Biochemist: What are the two sequences? I have the target as bacterial phosphoribosylglycinamide formyltransferase 2, possibly just one domain: MKIGTPLSPNATRVMLLGSGELGKEVIIALQRLGVEVIAVDRYANAPGHQVAHRSHVIDMTNSDTLLNLVKLEKPHYIVPEIEAINTDVLAQIEKSGDAIVIPTVKAVQLTMTEKVFAI

The starting binder is a nanobody: QVQLQESGGGLVQAGGSLRLSCAASGYGYRISFAAWYRQAPGKEREFVAAIDEDGRTLYADSVKGRFTISRDNAKNTVYLQMNSLKPEDTAVYYCAANIVRWGTGRTYWGQGTQVTVSS

Predicted complex (target, then binder):
């Protein structure tokens, strides 16, 4: 898989749901690979918000809000870092093919081997 | 404590226009994301339009080119301009907003406003 340039039409976009201290480290790793990262958390000024290309403060348990944000940001991959997330919406997104939902550890591992985000 | 109030609904002839407004009560917060939904009797609620904090918009295919969502941050108000109205647009229209207050995002819903388009 070819990783494009952040903030361009060919960018590879990852949305991180949960942007605490672990999320911050994941974002840094993704950015070293040239990935465009969107950091989402329920709380303002989360650690990952400080290091992402875009950030959002939303209630991730609200299905309508989360779905609309995903449709606006159009991430290729969604990485759920925390448990307080509407899992029915994630399943819907995965079924529709709008984005690939992958665990944080798998996402980092796959990008390190140039097997970018294959499931 | 926060309440969303829709206004601007009513009866209009096909081909006409209406402008809906959604205002949040209270102070000390901002609307980070807002959306309009509608529900006709006996049907599921459907997405109409959304707008984020940066002014990016999303529309359902059924309303593209006819409806415009916008916001006025100074008034904490979100608008839906509805042009070229059709009888199939008849529904109760609901505003939903992700409101950030004290560094936390939460989603609130309004009570709804009736739009009736007569042929």
């Amino acid at each position: 898989m070819k990783i494009g340039t952040p903030l361009s039409p060919n960018a590879t976009r990852v949305m991180l749901l949960g942007s605490g201290e672990l999320g911050k480290e994941v974002i840094i790793a993704l950015q070293r690979l040239g990935v465009e990262v969107i950091a989402v958390d329920r709380y303002a000024n989360a650690p990952g918000h400080q290091v992402a290309h875009r950030s959002h403060v939303i209630d991730m348990t609200n299905s309508d809000t989360l779905l609309n944000l995903v449709k606006l940001e159009k991430p290729h991959y969604i990485v759920p870092e925390i448990e307080a997330i509407n899992t029915d919406v994630l399943a819907q997104i995965e079924k529709s093919g709008d984005a690939i939902v992958i665990p944080t550890v798998k996402a980092v591992q796959l990008t390190m081997t140039e097997k970018v985000f294959a499931i | 404590q926060v309440q969303l109030q829709e206004s601007g609904g009513g009866l209009v002839q096909a081909g006409g226009s209406l402008r809906l407004s959604c205002a949040a009560s209270g102070y000390g917060y901002r609307i980070s994301f807002a959306a309009w939904y509608r529900q006709a009797p006996g049907k599921e609620r459907e997405f109409v339009a959304a707008i984020d904090e940066d002014g990016r918009t999303l529309y359902a295919d059924s309303v593209k080119g006819r409806f415009t969502i916008s916001r006025d941050n100074a008034k904490n108000t979100v608008y839906l301009q509805m042009n070229s109205l059709k009888p199939e647009d008849t529904a109760v229209y609901y505003c939903a907003a992700n409101i950030v207050r004290w560094g936390t995002g939460r989603t609130y819903w309004g009570q709804g406003t009736q739009v009736t388009v007569s042929s």

Structural biologist: The site spans the target's R42–A44 loop, its R54–I58 strand, the loop carrying D59 and N62, and the D64–E73 helix. Numbering is sequential along each chain, with no antibody scheme. All structures and binding effects here are model predictions, so experiments might show something different.

Biochemist: With the starting nanobody as the reference, what does R56Y in CDR2 do?

Structural biologist: Predicted affinity is far lower. R56 forms a salt bridge with target E73, despite lying near the positive target R54. Tyrosine cannot supply that charge pairing, which may be why the candidate has no reliable placement.

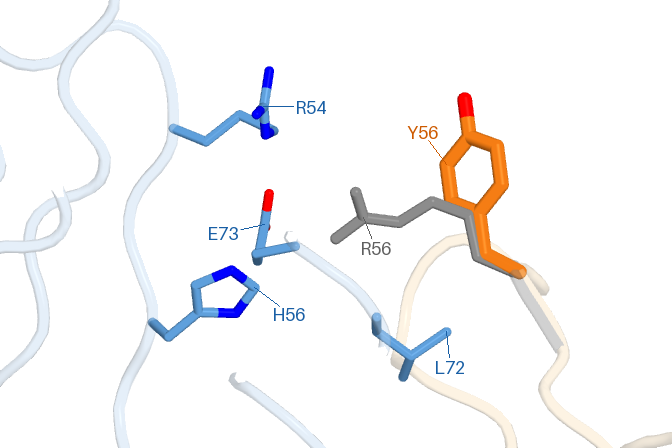
R56Y overlaid on the reference pose, with the old side chain gray, the new one orange, and target R54, H56, L72 and E73 blue. Dashes in these pictures mark polar contacts in a single prediction; the discussion ignores those that don't recur across predictions.

Biochemist: And G105D, in CDR3?

Structural biologist: It scores far below the reference. G105 makes a backbone-to-backbone hydrogen bond with target R42. The mutant's pose is uncertain, but aspartate could crowd this spot or repel target D59.

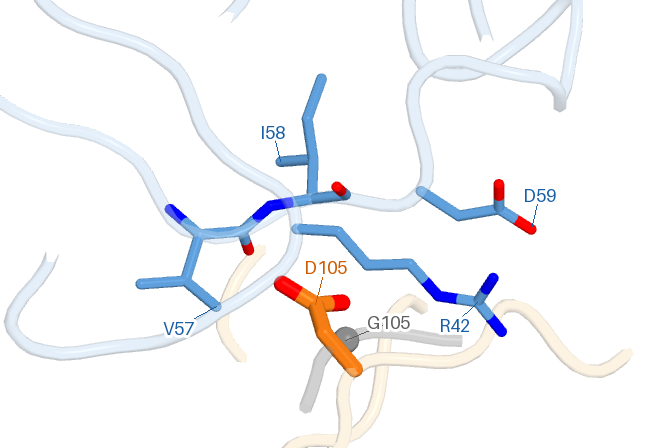
G105D overlaid on the reference pose, near target R42, V57, I58 and D59.

Biochemist: What about R56F?

Structural biologist: Computed binding drops sharply, and no clear docking emerges. Like tyrosine, phenylalanine offers a neutral ring where arginine pairs with target E73, apparently a poor exchange.

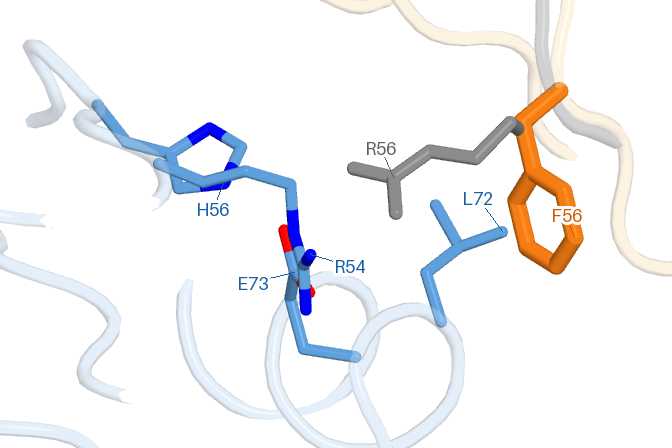
R56F superimposed on the reference pose, beside target R54, H56, L72 and E73.

Biochemist: How does N98F in CDR3 fare?

Structural biologist: It is expected to hurt badly. N98 hydrogen-bonds to the backbone of target V57 and D59 and rests against target I58. Phenylalanine is bulkier and its ring cannot make those bonds, plausibly explaining why the complex becomes ill-defined.

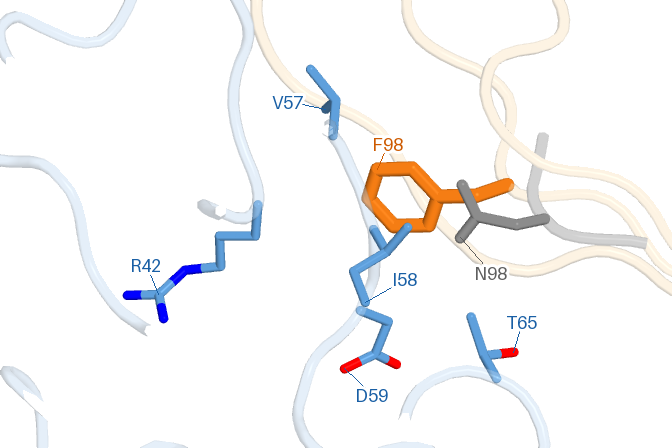
N98F with target R42, V57, I58, D59 and T65.

Biochemist: What happens with R56K?

Structural biologist: This is expected to be a much weaker binder, with no dependable pose. Lysine stays positive, so charge alone seems insufficient. Pairing with target E73 may require arginine's reach and broad guanidinium group.

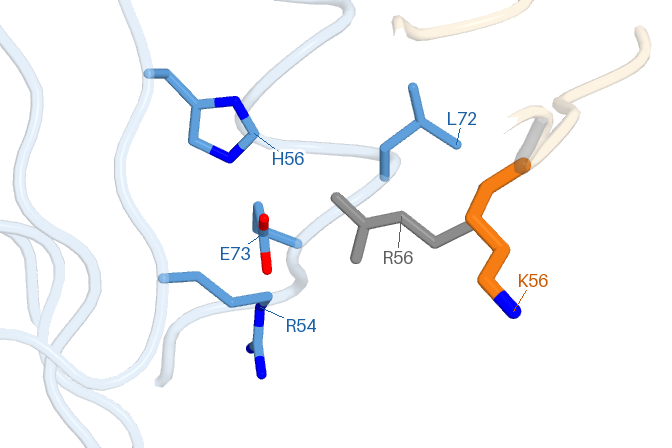
R56K laid over the reference pose, with target R54, H56, L72 and E73.

Biochemist: And G103L in CDR3?

Structural biologist: Predicted affinity falls steeply. The backbone of G103 hydrogen-bonds to that of target A44, while the leucine version cannot be placed with confidence. The loop may need glycine's small size or flexibility to approach so closely.

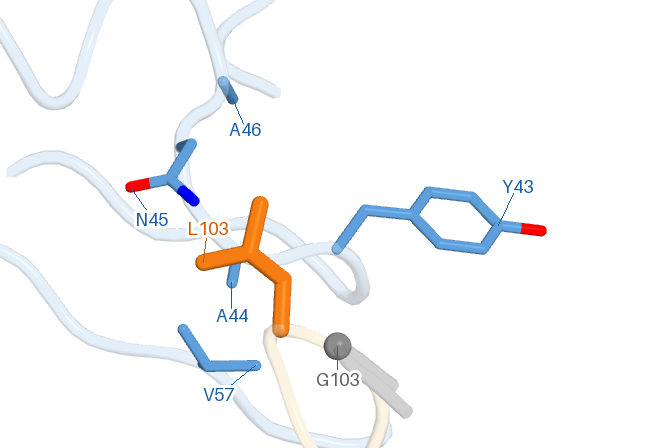
G103L overlaid on the reference pose, near target Y43, A44, N45, A46 and V57.

Biochemist: Next door, what does T104E do?

Structural biologist: Computed binding goes up. Threonine lies against target R42 and Y43; glutamate keeps both contacts and adds a salt bridge to that arginine, the likely source of the gain. This candidate becomes the reference.

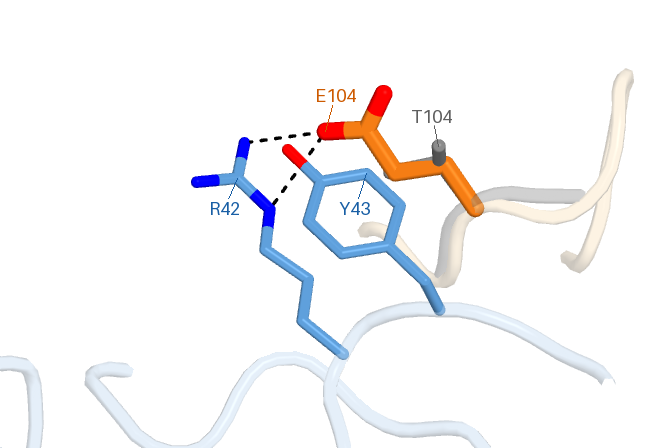
T104E beside target R42 and Y43.

Biochemist: How about L58R in CDR2?

Structural biologist: It scores far below the new reference. L58 sits against K71 and L72 on the target helix. Arginine's contacts are uncertain, but it probably disrupts nonpolar packing while bringing positive charge toward that lysine.

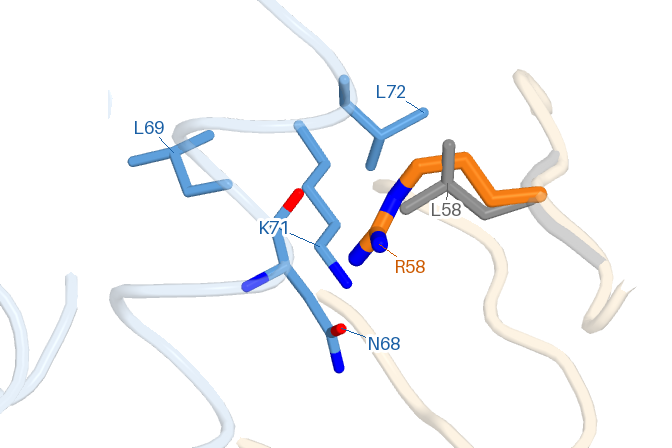
L58R superimposed on the reference pose, with target N68, L69, K71 and L72.

Biochemist: And its neighbor, T57W?

Structural biologist: Predicted affinity is about the same, so T57 stays. Either side chain only grazes target L72. Elsewhere, binder R56 replaces binder F33 against that leucine, and binder S32 gains a hydrogen bond to the target V57 backbone, without evident net benefit.

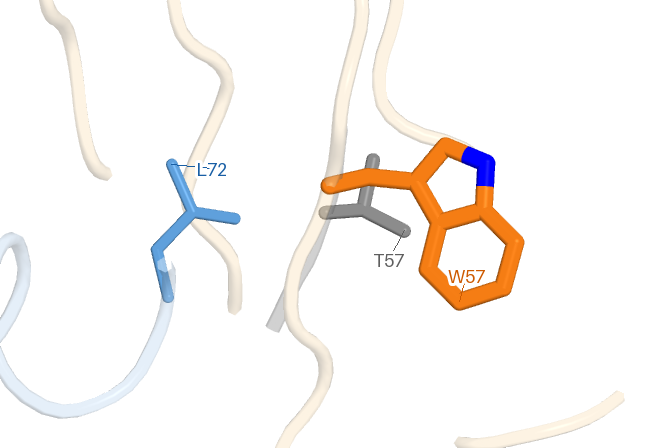
T57W near target L72.

Biochemist: What does V100Y do in CDR3?

Structural biologist: The mutation is expected to hurt greatly. V100 makes a hydrophobic contact with target V57. With tyrosine there is no convincing arrangement, perhaps because the large, polar-tipped ring does not fit.

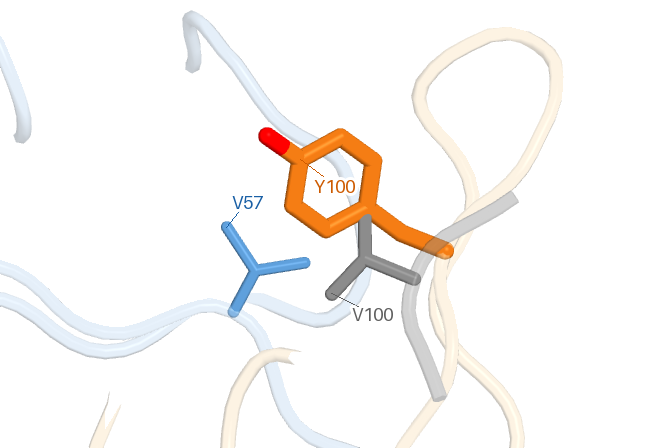
V100Y with target V57.

Biochemist: Back at position 98, what about N98E?

Structural biologist: Computed binding goes far down, leaving the pose unresolved. In this reference, N98 bonds to the backbone of target V57 and D59 and touches target I58 and T65. Glutamate is longer, lacks the amide's hydrogen-bond donor, and may put an unwelcome charge near target D59.

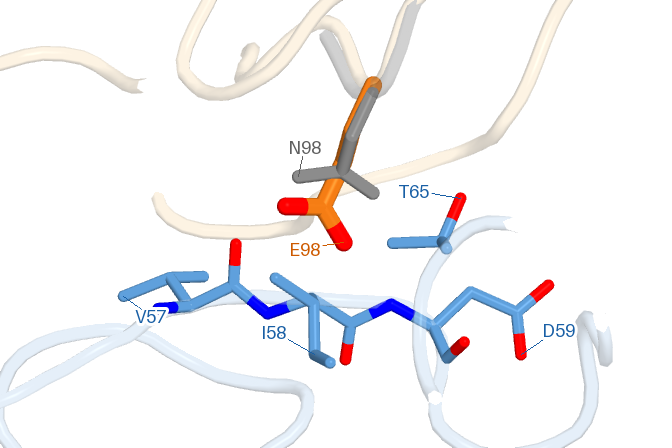
N98E overlaid on the reference pose, among target V57, I58, D59 and T65.

Biochemist: And N98G?

Structural biologist: It scores far below the reference. Glycine keeps no stable target contact, and binder T107 loses its hydrogen bond to target T65. Among other shifts, binder D52 approaches the like-charged target E73. Since removing the side chain also hurts, asparagine's own interactions probably matter, beyond simply fitting the space.

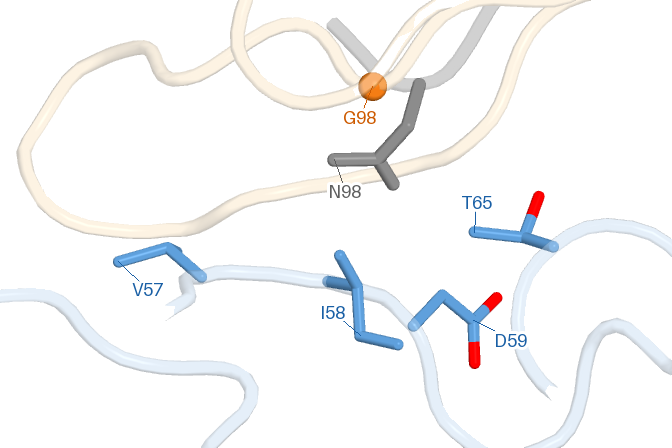
N98G with target V57, I58, D59 and T65.

Biochemist: How does R56G compare?

Structural biologist: Predicted affinity is much lower, and the docking is unreliable. Glycine removes both the possible repulsion from target R54 and the salt bridge to target E73, suggesting that the bridge matters more.

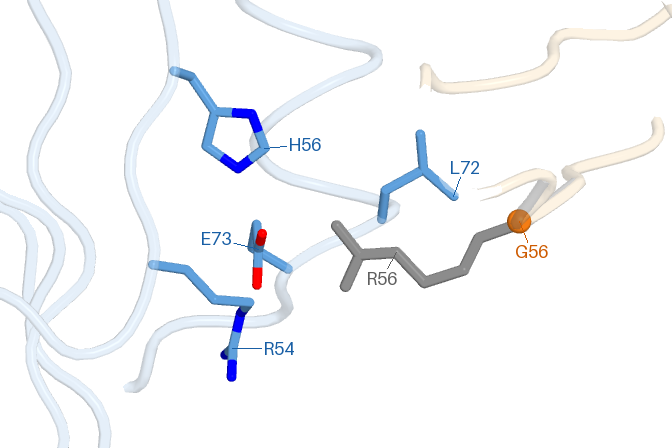
R56G laid over the reference pose, near target R54, H56, L72 and E73.

Biochemist: What about G105A?

Structural biologist: This is expected to be a stronger binder. Alanine preserves the backbone bond to target R42 and adds packing against target V57 and I58, so its methyl group seems to fill a small hydrophobic space. Binder S32 gains a hydrogen bond to the target V57 backbone, while binder T107 trades its bond to target T65 for a backbone hydrogen bond to target D59. G105A joins T104E in the reference.

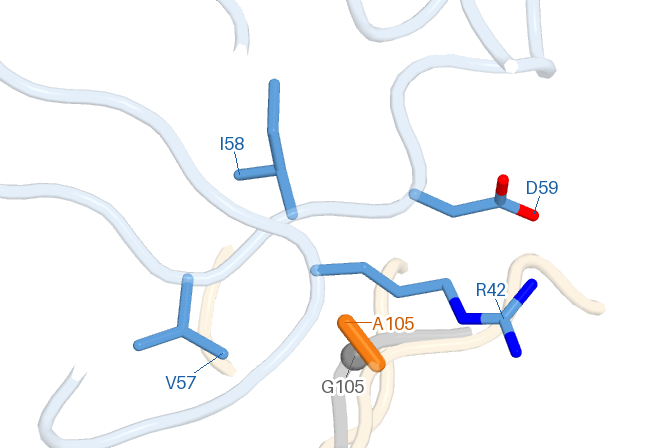
G105A with target R42, V57, I58 and D59.

Biochemist: And G55S in CDR2?

Structural biologist: Computed binding is essentially unchanged. Neither residue consistently touches the target, which probably explains the indifference. The reference keeps glycine.

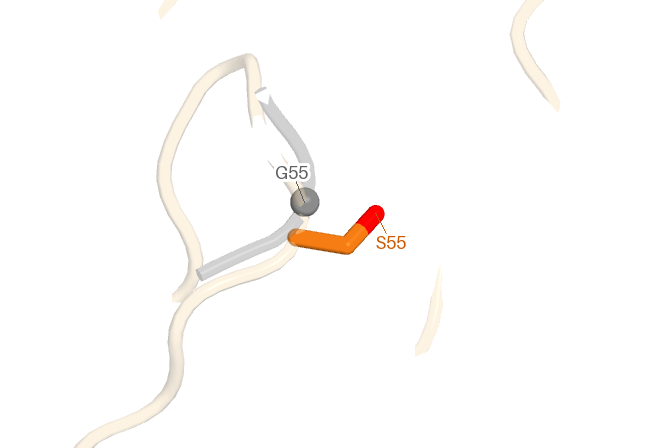
G55S, with no target residue near enough to draw.

Biochemist: What does V100I do?

Structural biologist: It scores level with the reference and is not carried forward. Isoleucine keeps valine's contact with target V57, as suits a similar branched side chain. Binder A50 replaces binder F33 against target N68, and binder S32 loses its hydrogen bond.

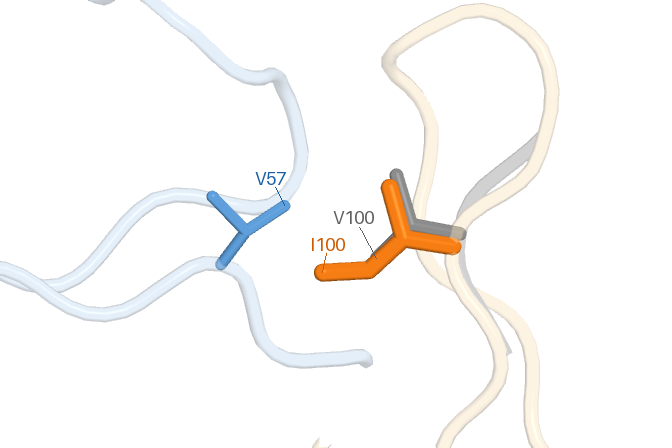
V100I beside target V57.

Biochemist: How about T107S in CDR3?

Structural biologist: Predicted affinity is higher. Serine retains threonine's hydrogen bonds to target D59 and its packing against target D59 and N62, and adds a hydrogen bond to that asparagine. Dropping the methyl may let the hydroxyl orient more favorably. Although binder L58 loses contact with target L72, this becomes the reference.

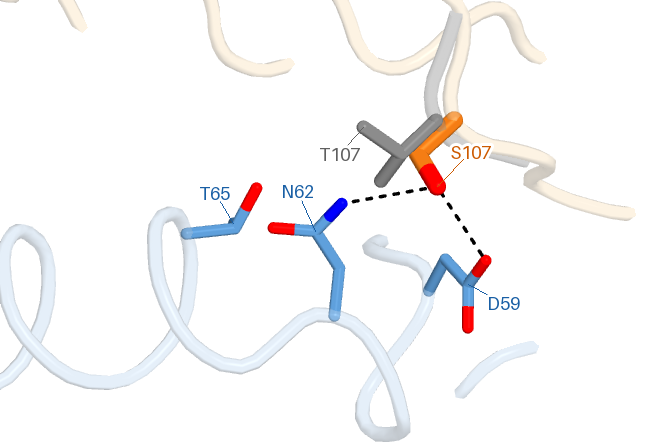
T107S with target D59, N62 and T65.

Biochemist: And A105N?

Structural biologist: It is expected to be a far weaker binder. A105 bonds to the target R42 backbone and nestles against target V57 and I58, whereas asparagine yields no trustworthy pose. Together with the aspartate result, this suggests room for a methyl but not a larger polar group.

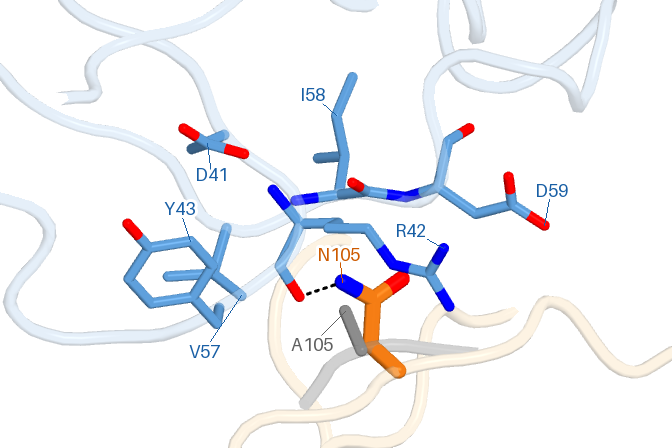
A105N among target D41, R42, Y43, V57, I58 and D59.

Biochemist: What happens with R106M in CDR3?

Structural biologist: Computed binding hardly moves, so R106 stays. Both residues merely brush target D59, suggesting that the positive charge contributes little here.

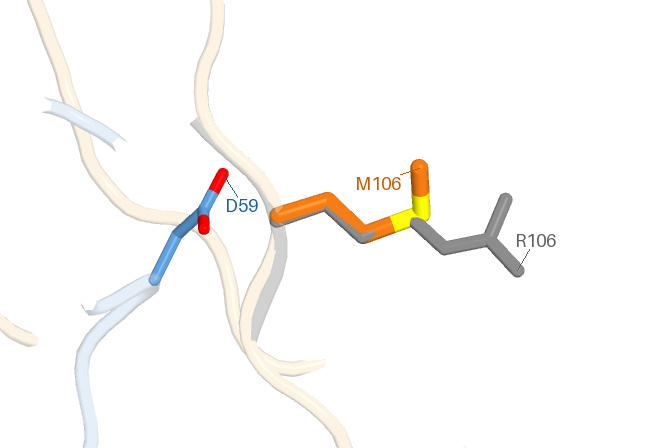
R106M near target D59.

Biochemist: Which candidate comes out best overall?

Structural biologist: T104E/G105A/T107S scores far above the start and has a confidently predicted interface. Its sequence is: QVQLQESGGGLVQAGGSLRLSCAASGYGYRISFAAWYRQAPGKEREFVAAIDEDGRTLYADSVKGRFTISRDNAKNTVYLQMNSLKPEDTAVYYCAANIVRWGEARSYWGQGTQVTVSS

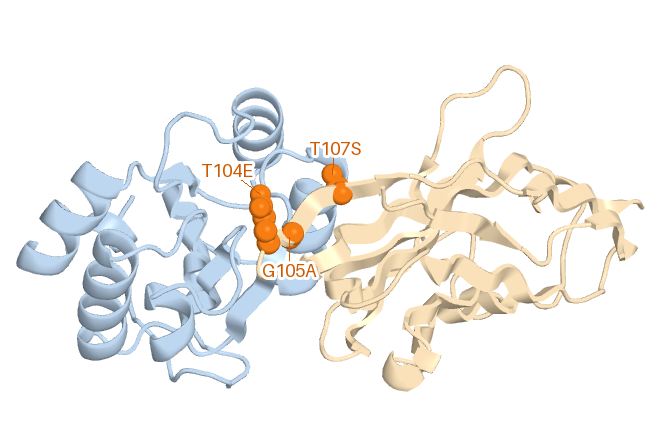
The final complex, with the target pale blue, the binder pale orange, and the T104E/G105A/T107S side chains as orange spheres.

Biochemist: So what does this target want from a binder?

Structural biologist: The predictions favor a closely fitted CDR3. That means glycine at 103 against the target A44 backbone, glutamate at 104 paired with target R42, alanine at 105 against target V57 and I58, and serine at 107 bonding to target D59 and N62. They also favor asparagine at 98 for bonds to the target backbone, and valine or isoleucine at 100.

Along the target helix, they favor binder R56 for the salt bridge to target E73 and nonpolar binder L58 for packing. Binder F33, Y37, R45 and F47 also contact that helix, though no mutation tests them.

The changes to avoid, on these predictions, are replacing binder R56 or N98, placing an aromatic ring at 100 or bulk at 103, and putting larger polar groups at 105 or arginine at 58. Binder positions 55, 57 and 106 have little target contact and appear more tolerant.